# Reading an antibody interface on an mRNA interferase

The binder covers a two-part surface on a bacterial mRNA interferase. One part is a loop running into a short strand, offering a histidine, small hydrophobic patches and backbone groups for hydrogen bonding. The other is a helix bearing several glutamates, an arginine and a tryptophan.

Target sequence: MVIQRGDVFWAELALATGSAPAGRRPVVVIQRDAINQSRFNSVVVVPLTSQIQHAHVSGNVLLHKNEANLPRPSVARATHVMVVDKSDLREKIGTLTRERLEEIVEAVCWVIGRGTITLPHELDTNEPWE

Starting antibody Fv: VH: QVQLQESGPGLVKPSETLSLTCTVSGFDISGYPLHWVRQAPGKGLEWLGVIITEESTAYNTPFTSRLTISVDTSKNQFSLKLSSVTAADTAVYYCARYYFQALDHWGQGTLVTVSS VL: EIVLTQSPDFQSVTPKEKVTITCRASQSVELAVHWYQQKPDQSPKLLIKHAYTLQSGIPSRFSGSGSGTDFTLTINSLEAEDAATYYCQQNFTALWTFGQGTKLEIK

Here is the predicted structure of the unmutated complex.
């Protein structure tokens, strides 16, 4: 099975324990292809929901019907970024455009934080010479 | 190039329905939540609502009984209808796109005056 | 409803000064606050999203900070073209709100 960044798959989350999302749902692969093609059995994904009424809330990205062959309008919930086993990925639905993938990735980066921040101007990197 | 442009009558009589259209270009209208925001003369910005799909909208609480937002994806247009208007609905009306977590592009705005 | 209260409502400022505008939320909105600039007779323009992130094309004299309930927009060394009204906005919930606005005038 070929797994590429930006691919949308049906995933089976049949965990016997825990309250995490379970059952069948689409997920977007956001993990770099270098890792996808490695011997690691895990994949970083963003789950989709068909509950679209909050698409405009921070951290959510609307995907329209037929985008990446999705059967209905869906929301990628960046706040619910998760790891799944490659064996939990089932049928490939489609692949997002680079622009749409980057929109989801930016939302995830906001949720988890990058190593780069905007500092207050008085803490700018160009401090006065002492 | 992303553009949004409001159009519609600049004068509406009290008790009638205010109707505006936003025509968009440079993006696929179906891929993004689309918003209406208004601004009464000399006042601040007021969020009116959003359309997510033809069947999914959310409206600011004061407008839930009077406001309808709709979309025509074949024309790259979305519209606002506000019923039973009064002088308090006189404002500049803006349409705007939700993209990368905020309203990144706004229309020019169109003034609607509610007067006899 | 999440109310955003800006301070001050008005400020008359001298060019080159540092200007600080605050936005206080009635409950935590985490980082889901965005800042817009509106010059006279113009549409609003996005400056900062998610409290900190400066939009492309916005001068580096603008910065944002804060989280939870207290947020700040800072203009380091004010320029004449920065005379405008500034709004904070939250989308932490599906019911969006704007602050009442802060008008900056050049003295």
């Amino acid at each position: 099975m070929v797994i590429q960044r930006g691919d949308v798959f049906w995933a089976e989350l049949a965990l016997a324990t825990g309250s995490a999302p379970a059952g069948r749902r689409p997920v977007v692969v956001i993990q770099r292809d270098a890792i996808n093609q490695s011997r690691f059995n895990s994949v970083v994904v963003v789950p989709l929901t068909s509950q679209i009424q909050h698409a405009h809330v921070s951290g959510n990205v609307l995907l329209h019907k037929n985008e990446a062959n999705l059967p209905r309008p869906s929301v990628a919930r960046a706040t619910h970024v998760m790891v799944v086993d490659k064996s939990d990925l089932r049928e490939k639905i489609g692949t997002l455009t680079r622009e749409r993938l980057e929109e989801i990735v930016e939302a995830v980066c906001w949720v988890i934080g990058r190593g780069t921040i905007t500092l207050p101007h008085e803490l700018d990197t160009n401090e006065p010479w002492e | 190039q992303v553009q949004l442009q409001e159009s519609g009558p600049g004068l509406v009589k009290p008790s009638e329905t205010l109707s505006l259209t936003c025509t968009v270009s440079g993006f696929d209208i179906s891929g993004y939540p689309l918003h209406w925001v208004r601004q009464a003369p000399g006042k601040g910005l007021e969020w009116l609502g959003v359309i997510i799909t033809e069947e999914s909208t959310a409206y600011n609480t004061p407008f839930t009984s009077r406001l309808t937002i709709s979309v025509d994806t074949s024309k790259n247009q979305f519209s606002l209808k506000l019923s039973s208007v009064t002088a308090a609905d006189t404002a500049v009306y803006y349409c705007a796109r939700y993209y990368f977590q905020a309203l990144d592009h706004w229309g020019q705005g169109t003034l609607v005056t509610v007067s006899s | 409803e999440i109310v955003l209260t800006q301070s001050p409502d008005f400020q008359s400022v001298t060019p080159k000064e540092k200007v600080t505008i605050t936005c206080r939320a009635s409950q935590s909105v985490e980082l889901a606050v965005h800042w817009y600039q509106q010059k006279p007779d113009q549409s609003p323009k996005l400056l900062i999203k998610h409290a900190y992130t400066l939009q492309s094309g916005i001068p580096s004299r603008f910065s944002g900070s804060g989280s939870g309930t207290d947020f700040t927009l800072t203009i380091n060394s004010l320029e004449a073209e920065d005379a405008a009204t500034y709004y904070c906005q939250q989308n932490f919930t599906a019911l969006w709100t704007f602050g009442q606005g802060t008008k900056l005038e050049i003295k």

All structures and binding effects here are computed predictions, not experimental findings. Binder residues are marked VH or VL and numbered sequentially along each chain; unmarked residues belong to the target. Each variant is made from, and compared with, the working design, meaning the best so far.

## Variant 1

What happens to target engagement with VH D to S at position 28 and I to Y at position 52?

Prediction: Probably much weaker engagement. VH I52 rests against target I52, Q53, A55 and L62. Tyrosine hydrogen-bonds to H56 but gives up target I52 and Q53, and VH P33 and VH T53 also lose packing, suggesting that the ring fits poorly. VH S28 loses only a glancing contact with H64. The starting design stays.

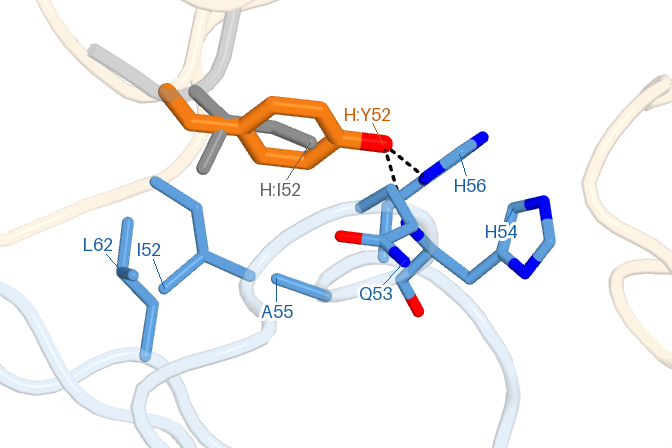
VH I to Y at position 52 near target I52, Q53, A55, H56 and L62, with the old side chain gray, the new one orange and target residues blue. The close-ups each come from a single predicted structure, whose polar contacts are dashed; a bond that most other predictions lack is treated as absent in the text.

## Variant 2

Is binding increased, decreased or unchanged by VL A to S at position 94?

Prediction: Essentially unchanged. This CDR-L3 residue stops touching H54 but keeps its hydrogen bond to H56, made through a backbone that either residue supplies. The mutation is not kept.

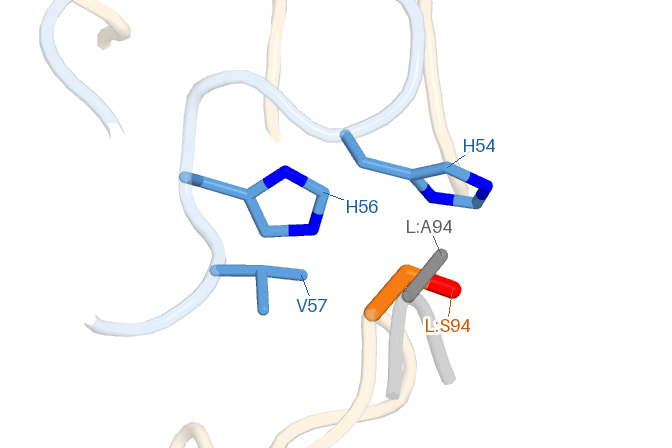
VL A to S at position 94, near target H54, H56 and V57.

## Variant 3

How would binding shift with VH V to P at position 50 and VL N to F at position 91?

Prediction: It would likely weaken sharply. VH V50 lies against H56, and VL N91 hydrogen-bonds to the backbone of H56 and S58. The variant cannot be placed reliably on the target, so there are no new contacts to explain the result. Both mutations are dropped.

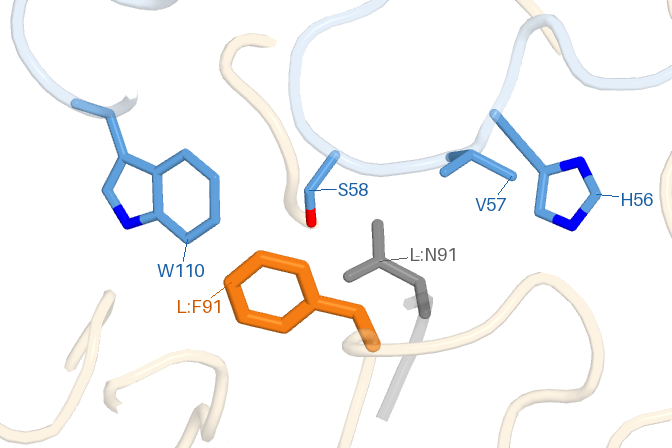
VL N to F at position 91, near target H56, S58 and W110.

## Variant 4

What follows for engagement from VH S to T at position 56 and VL W to Y at position 96?

Prediction: Probably stronger engagement. VH T56 still touches target I52, and VL Y96 preserves both the packing and the hydrogen bond with H56. VH Y98 gains hydrogen bonds to the backbone of V57 and N60, so the target loop may be seated better. Neither mutation can be credited alone, and both enter the working design.

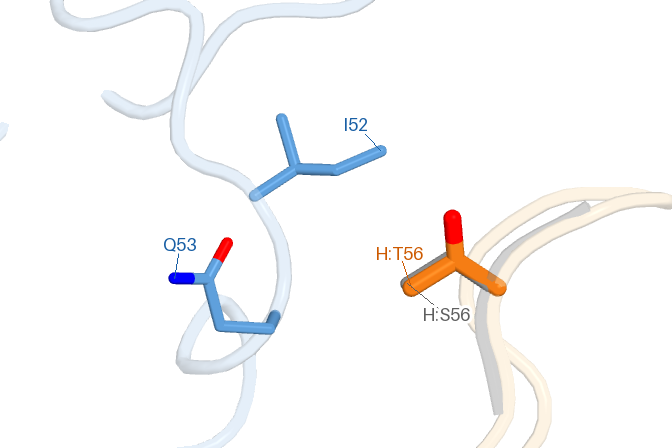
VH S to T at position 56, near target I52 and Q53.

## Variant 5

How would you classify the effect on binding of VH S to Y at position 30 and G to Q at position 31?

Prediction: About unchanged. Both larger CDR-H1 side chains reach H64, but the backbone hydrogen bond from VH G31 to R100 disappears, as does VH Y99 packing against E103. Gains and losses may cancel. Neither mutation is kept.

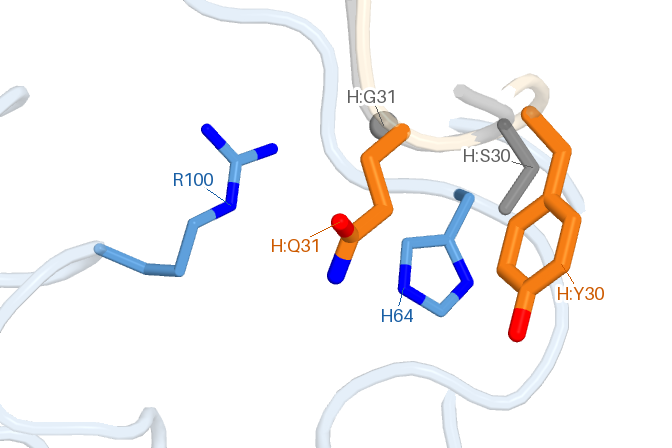
VH S to Y at position 30 and G to Q at position 31, near target H64 and R100.

## Variant 6

How would binding respond to VL K to Y at position 49?

Prediction: It would likely weaken. This framework lysine forms a salt bridge with E106, whereas neutral tyrosine finds no lasting contact. VH F100 also loses contacts with E102 and E103. The positive charge probably helps hold the acidic helix, and lysine stays.

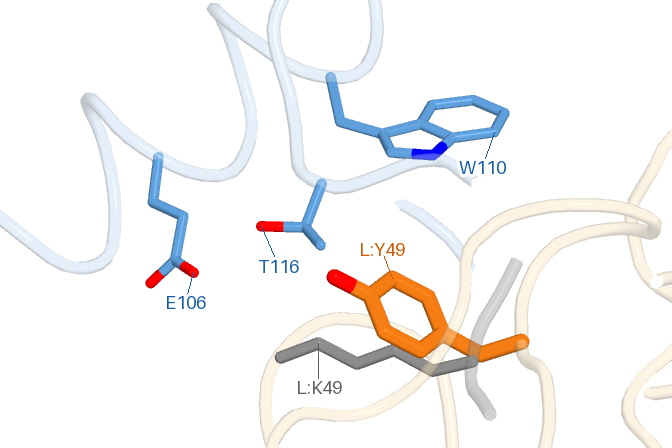
VL K to Y at position 49, near target E106, W110 and T116.

## Variant 7

What does VL Y to H at position 96 do to engagement?

Prediction: Probably much weaker engagement. Histidine keeps the same contacts with H56, although VH Y98 loses its hydrogen bond to N60. The contacts hardly explain so large a drop; perhaps the smaller, more polar ring fills the site less well than tyrosine or tryptophan. Tyrosine stays.

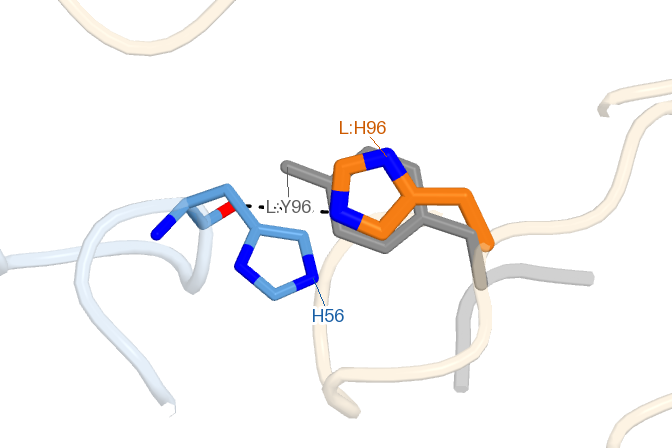
VL Y to H at position 96, beside target H56.

## Variant 8

Does binding rise, fall or hold with VL L to Y at position 31 and N to V at position 91?

Prediction: It falls. VL Y31 meets W110 as leucine does. VL V91 retains the backbone hydrogen bond with S58 but loses the packing there, possibly because its branched shape suits the loop poorly. The two effects cannot be separated, and both mutations are dropped.

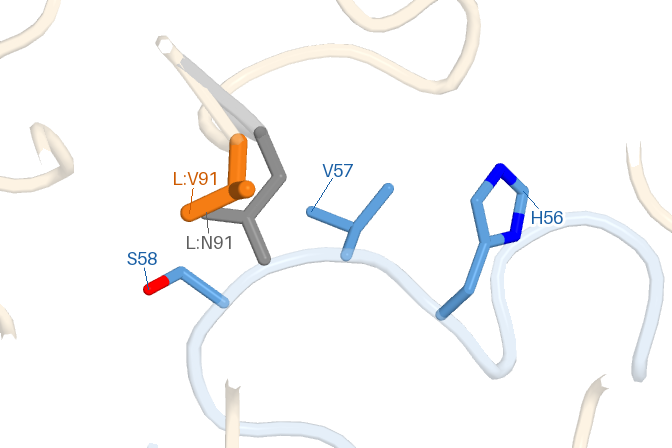
VL N to V at position 91, near target H56, V57 and S58.

## Variant 9

How would binding shift with VH I to A at position 52 and VL H to M at position 50?

Prediction: It would likely weaken greatly. Alanine seems too short for the patch that isoleucine covers, only grazing A55 and L62. Methionine still meets W110 but lacks histidine's hydrogen bond to S58. The binder shifts, and VH F100 loses hold of E102 and E103. Neither mutation is kept.

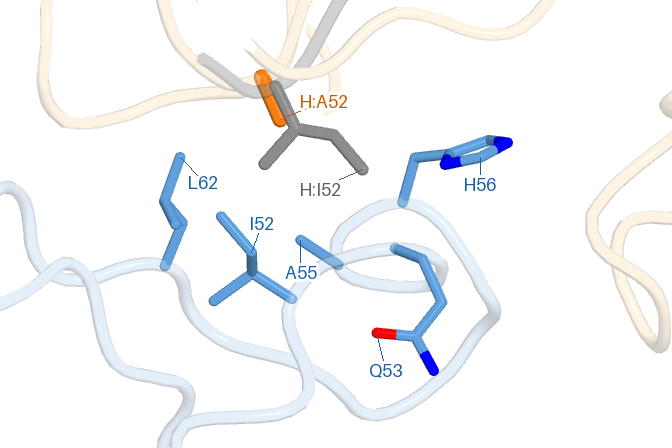
VH I to A at position 52, near target I52, Q53, A55 and L62.

## Variant 10

What happens to engagement with VL K to Y at position 49 and H to Q at position 50?

Prediction: Probably much weaker engagement. VL Y49 touches W110, but the E106 salt bridge is gone and the binder moves. The drop exceeds that of variant 6, suggesting that glutamine adds a cost here despite keeping histidine's contacts with S58 and W110. The working design stands.

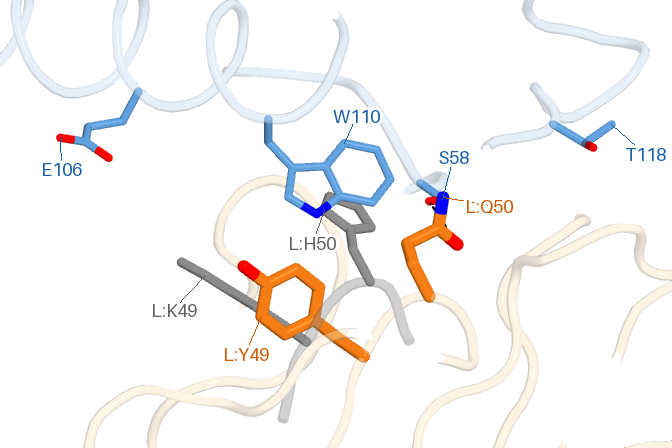
VL K to Y at position 49 and H to Q at position 50, near target S58, E106 and W110.

## Variant 11

Is binding increased, decreased or unchanged by VH T to M at position 56 and VL K to N at position 49?

Prediction: Decreased. The longer methionine reaches Q53 as well as target I52, but asparagine loses the E106 salt bridge. VH F100 again loses E102 and E103. The resemblance to variant 6 points toward the missing charge, though methionine is not tested alone. Both are dropped.

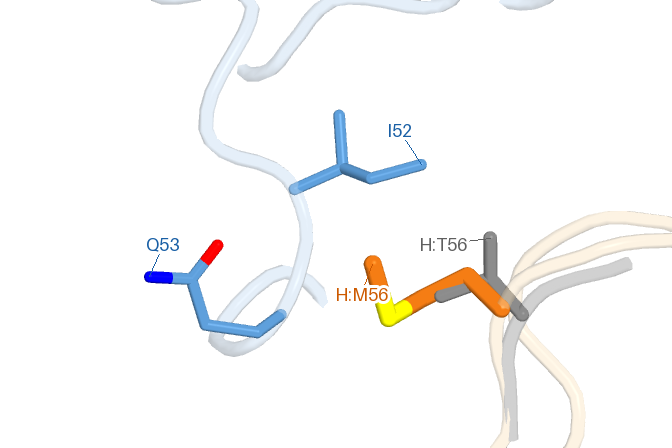
VH T to M at position 56, near target I52 and Q53.

## Variant 12

How would binding change with VH F to N at position 100 and Q to T at position 101?

Prediction: It would likely weaken. In CDR-H3, phenylalanine spreads across E102, E103 and E106, while glutamine hydrogen-bonds to the backbone of G59 and N60. Asparagine bonds to G59 and E103 and touches A107, but threonine only brushes the loop. The new contacts apparently fail to replace the old, and neither mutation is kept.

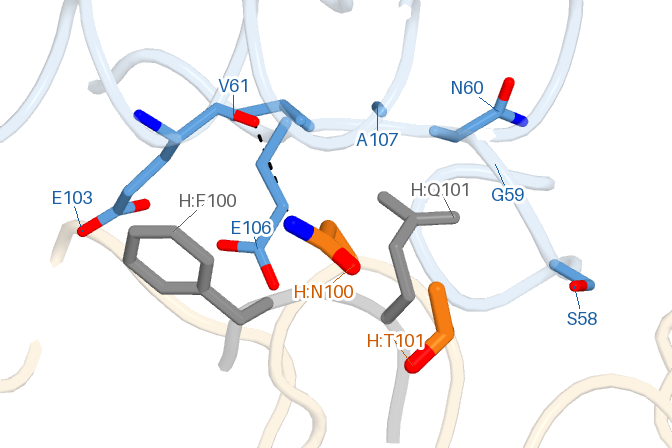
VH F to N at position 100 and Q to T at position 101, near target G59, N60, E103 and E106.

## Variant 13

What does VH T to D at position 53 do to engagement?

Prediction: Probably no real change. Aspartate keeps contact with target I52 and loses P73, suggesting that the P73 contact contributes little. Threonine stays.

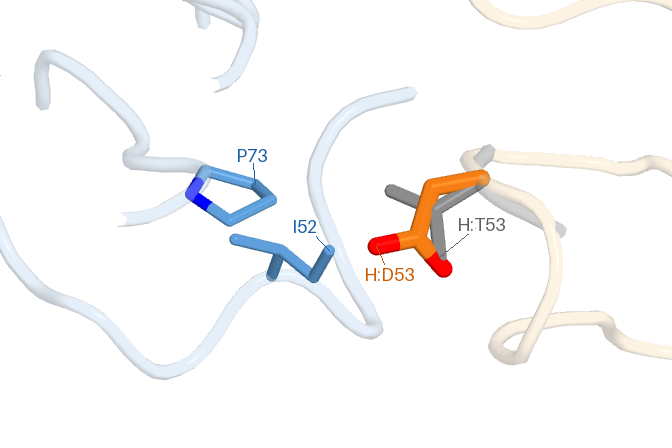
VH T to D at position 53, near target I52 and P73.

## Variant 14

How would you classify the effect on binding of VH D to S at position 104?

Prediction: Increased. Neither residue makes lasting contact with the target, so the effect appears indirect. VH Y98 gains packing against V57, and VH Q101 trades some loop contacts for a hydrogen bond to E106. Removing a negative charge may also ease the approach to the acidic helix. Serine joins the working design.

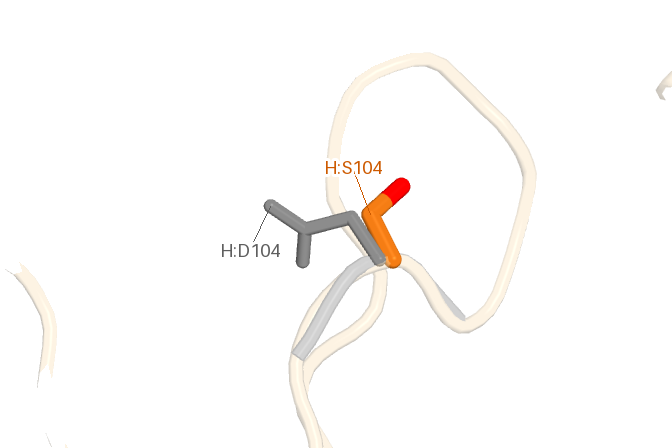
VH D to S at position 104, with no target residue close enough to draw.

## Variant 15

How would binding shift with VL L to G at position 31 and N to P at position 91?

Prediction: It would probably strengthen. Glycine gives up most contact with W110, while proline keeps the backbone hydrogen bond with S58 and adds another through its own backbone. VH F100 regains its bond to E103. Proline may hold CDR-L3 in a favorable shape, though neither mutation is isolated. Both are carried forward.

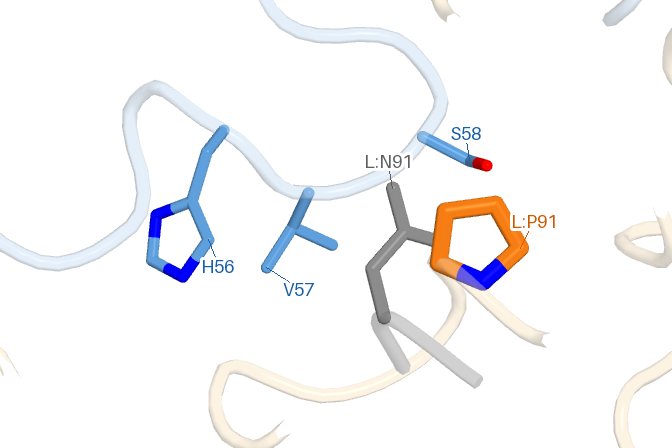
VL N to P at position 91, near target H56, V57 and S58.

## Variant 16

What follows for engagement from VH V to K at position 50?

Prediction: Probably much weaker engagement. Lysine keeps valine's contact with H56 and adds a hydrogen bond, but VH H35 loses H56, VH T53 loses P73 and VH T56 loses Q53. A long, charged side chain probably crowds this pocket and is costly to bury. Valine stays.

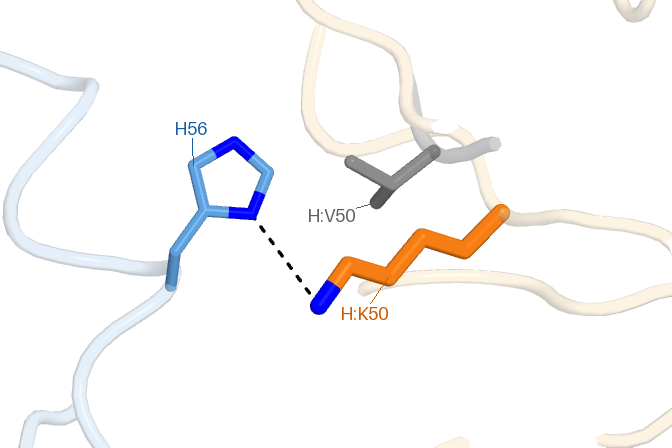
VH V to K at position 50, beside target H56.

## Variant 17

Does binding rise, fall or hold with VH Y to D at position 32 and H to K at position 35?

Prediction: It falls steeply. Aspartate loses tyrosine's packing against R100, and the hydrogen bond from VH G31 to R100 goes too. Lysine still touches H56 but, as in variant 16, puts a charge beside it. Either mutation could be responsible, and neither is kept.

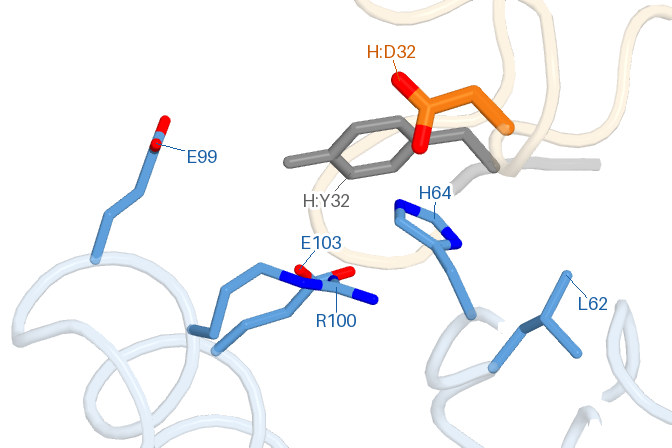
VH Y to D at position 32, near target E99, R100 and E103.

## The final design

The best design is variant 15: VH: QVQLQESGPGLVKPSETLSLTCTVSGFDISGYPLHWVRQAPGKGLEWLGVIITEETTAYNTPFTSRLTISVDTSKNQFSLKLSSVTAADTAVYYCARYYFQALSHWGQGTLVTVSS VL: EIVLTQSPDFQSVTPKEKVTITCRASQSVEGAVHWYQQKPDQSPKLLIKHAYTLQSGIPSRFSGSGSGTDFTLTINSLEAEDAATYYCQQPFTALYTFGQGTKLEIK

In VH, it carries S to T at position 56 and D to S at position 104. In VL, it carries L to G at position 31, N to P at position 91 and W to Y at position 96. It is predicted to bind far better than the start, with a confidently modelled interface.

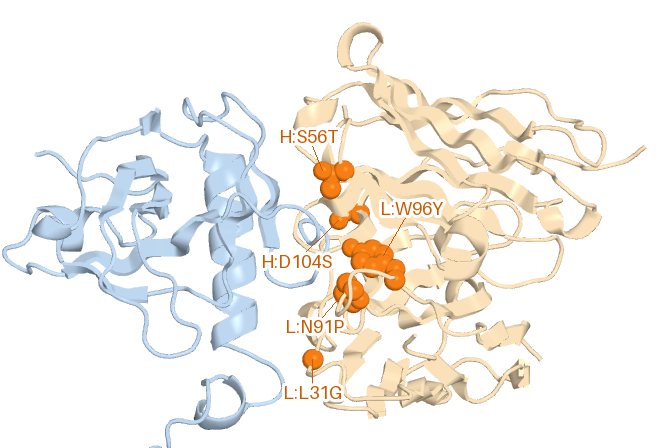
The final complex, with the target pale blue, the binder pale orange and side chains that differ from the start as orange spheres.

## What this target wants

At the target loop, the predictions favor enclosing H56 with uncharged side chains: VH H35, VH V50, VH Y98 and VL Y96. Alongside it, they favor the branched, hydrophobic VH I52 against A55 and L62. S58 is held by VL H50 and the backbone of VL P91, a proline favored together with VL G31.

At the helix, they favor the positive VL K49 opposite E106 and the aromatic VH F100 across the glutamates, with the long, polar VH Q101 reaching the nearby backbone. Neutral serine is preferred to aspartate at VH position 104.

They argue against lysine in the H56 pocket, histidine at VL position 96 and loss of the E106 salt bridge. Paired mutations also caution against a much larger or smaller residue at VH position 52. An extra hydrogen bond is not expected to help when it costs the surrounding packing.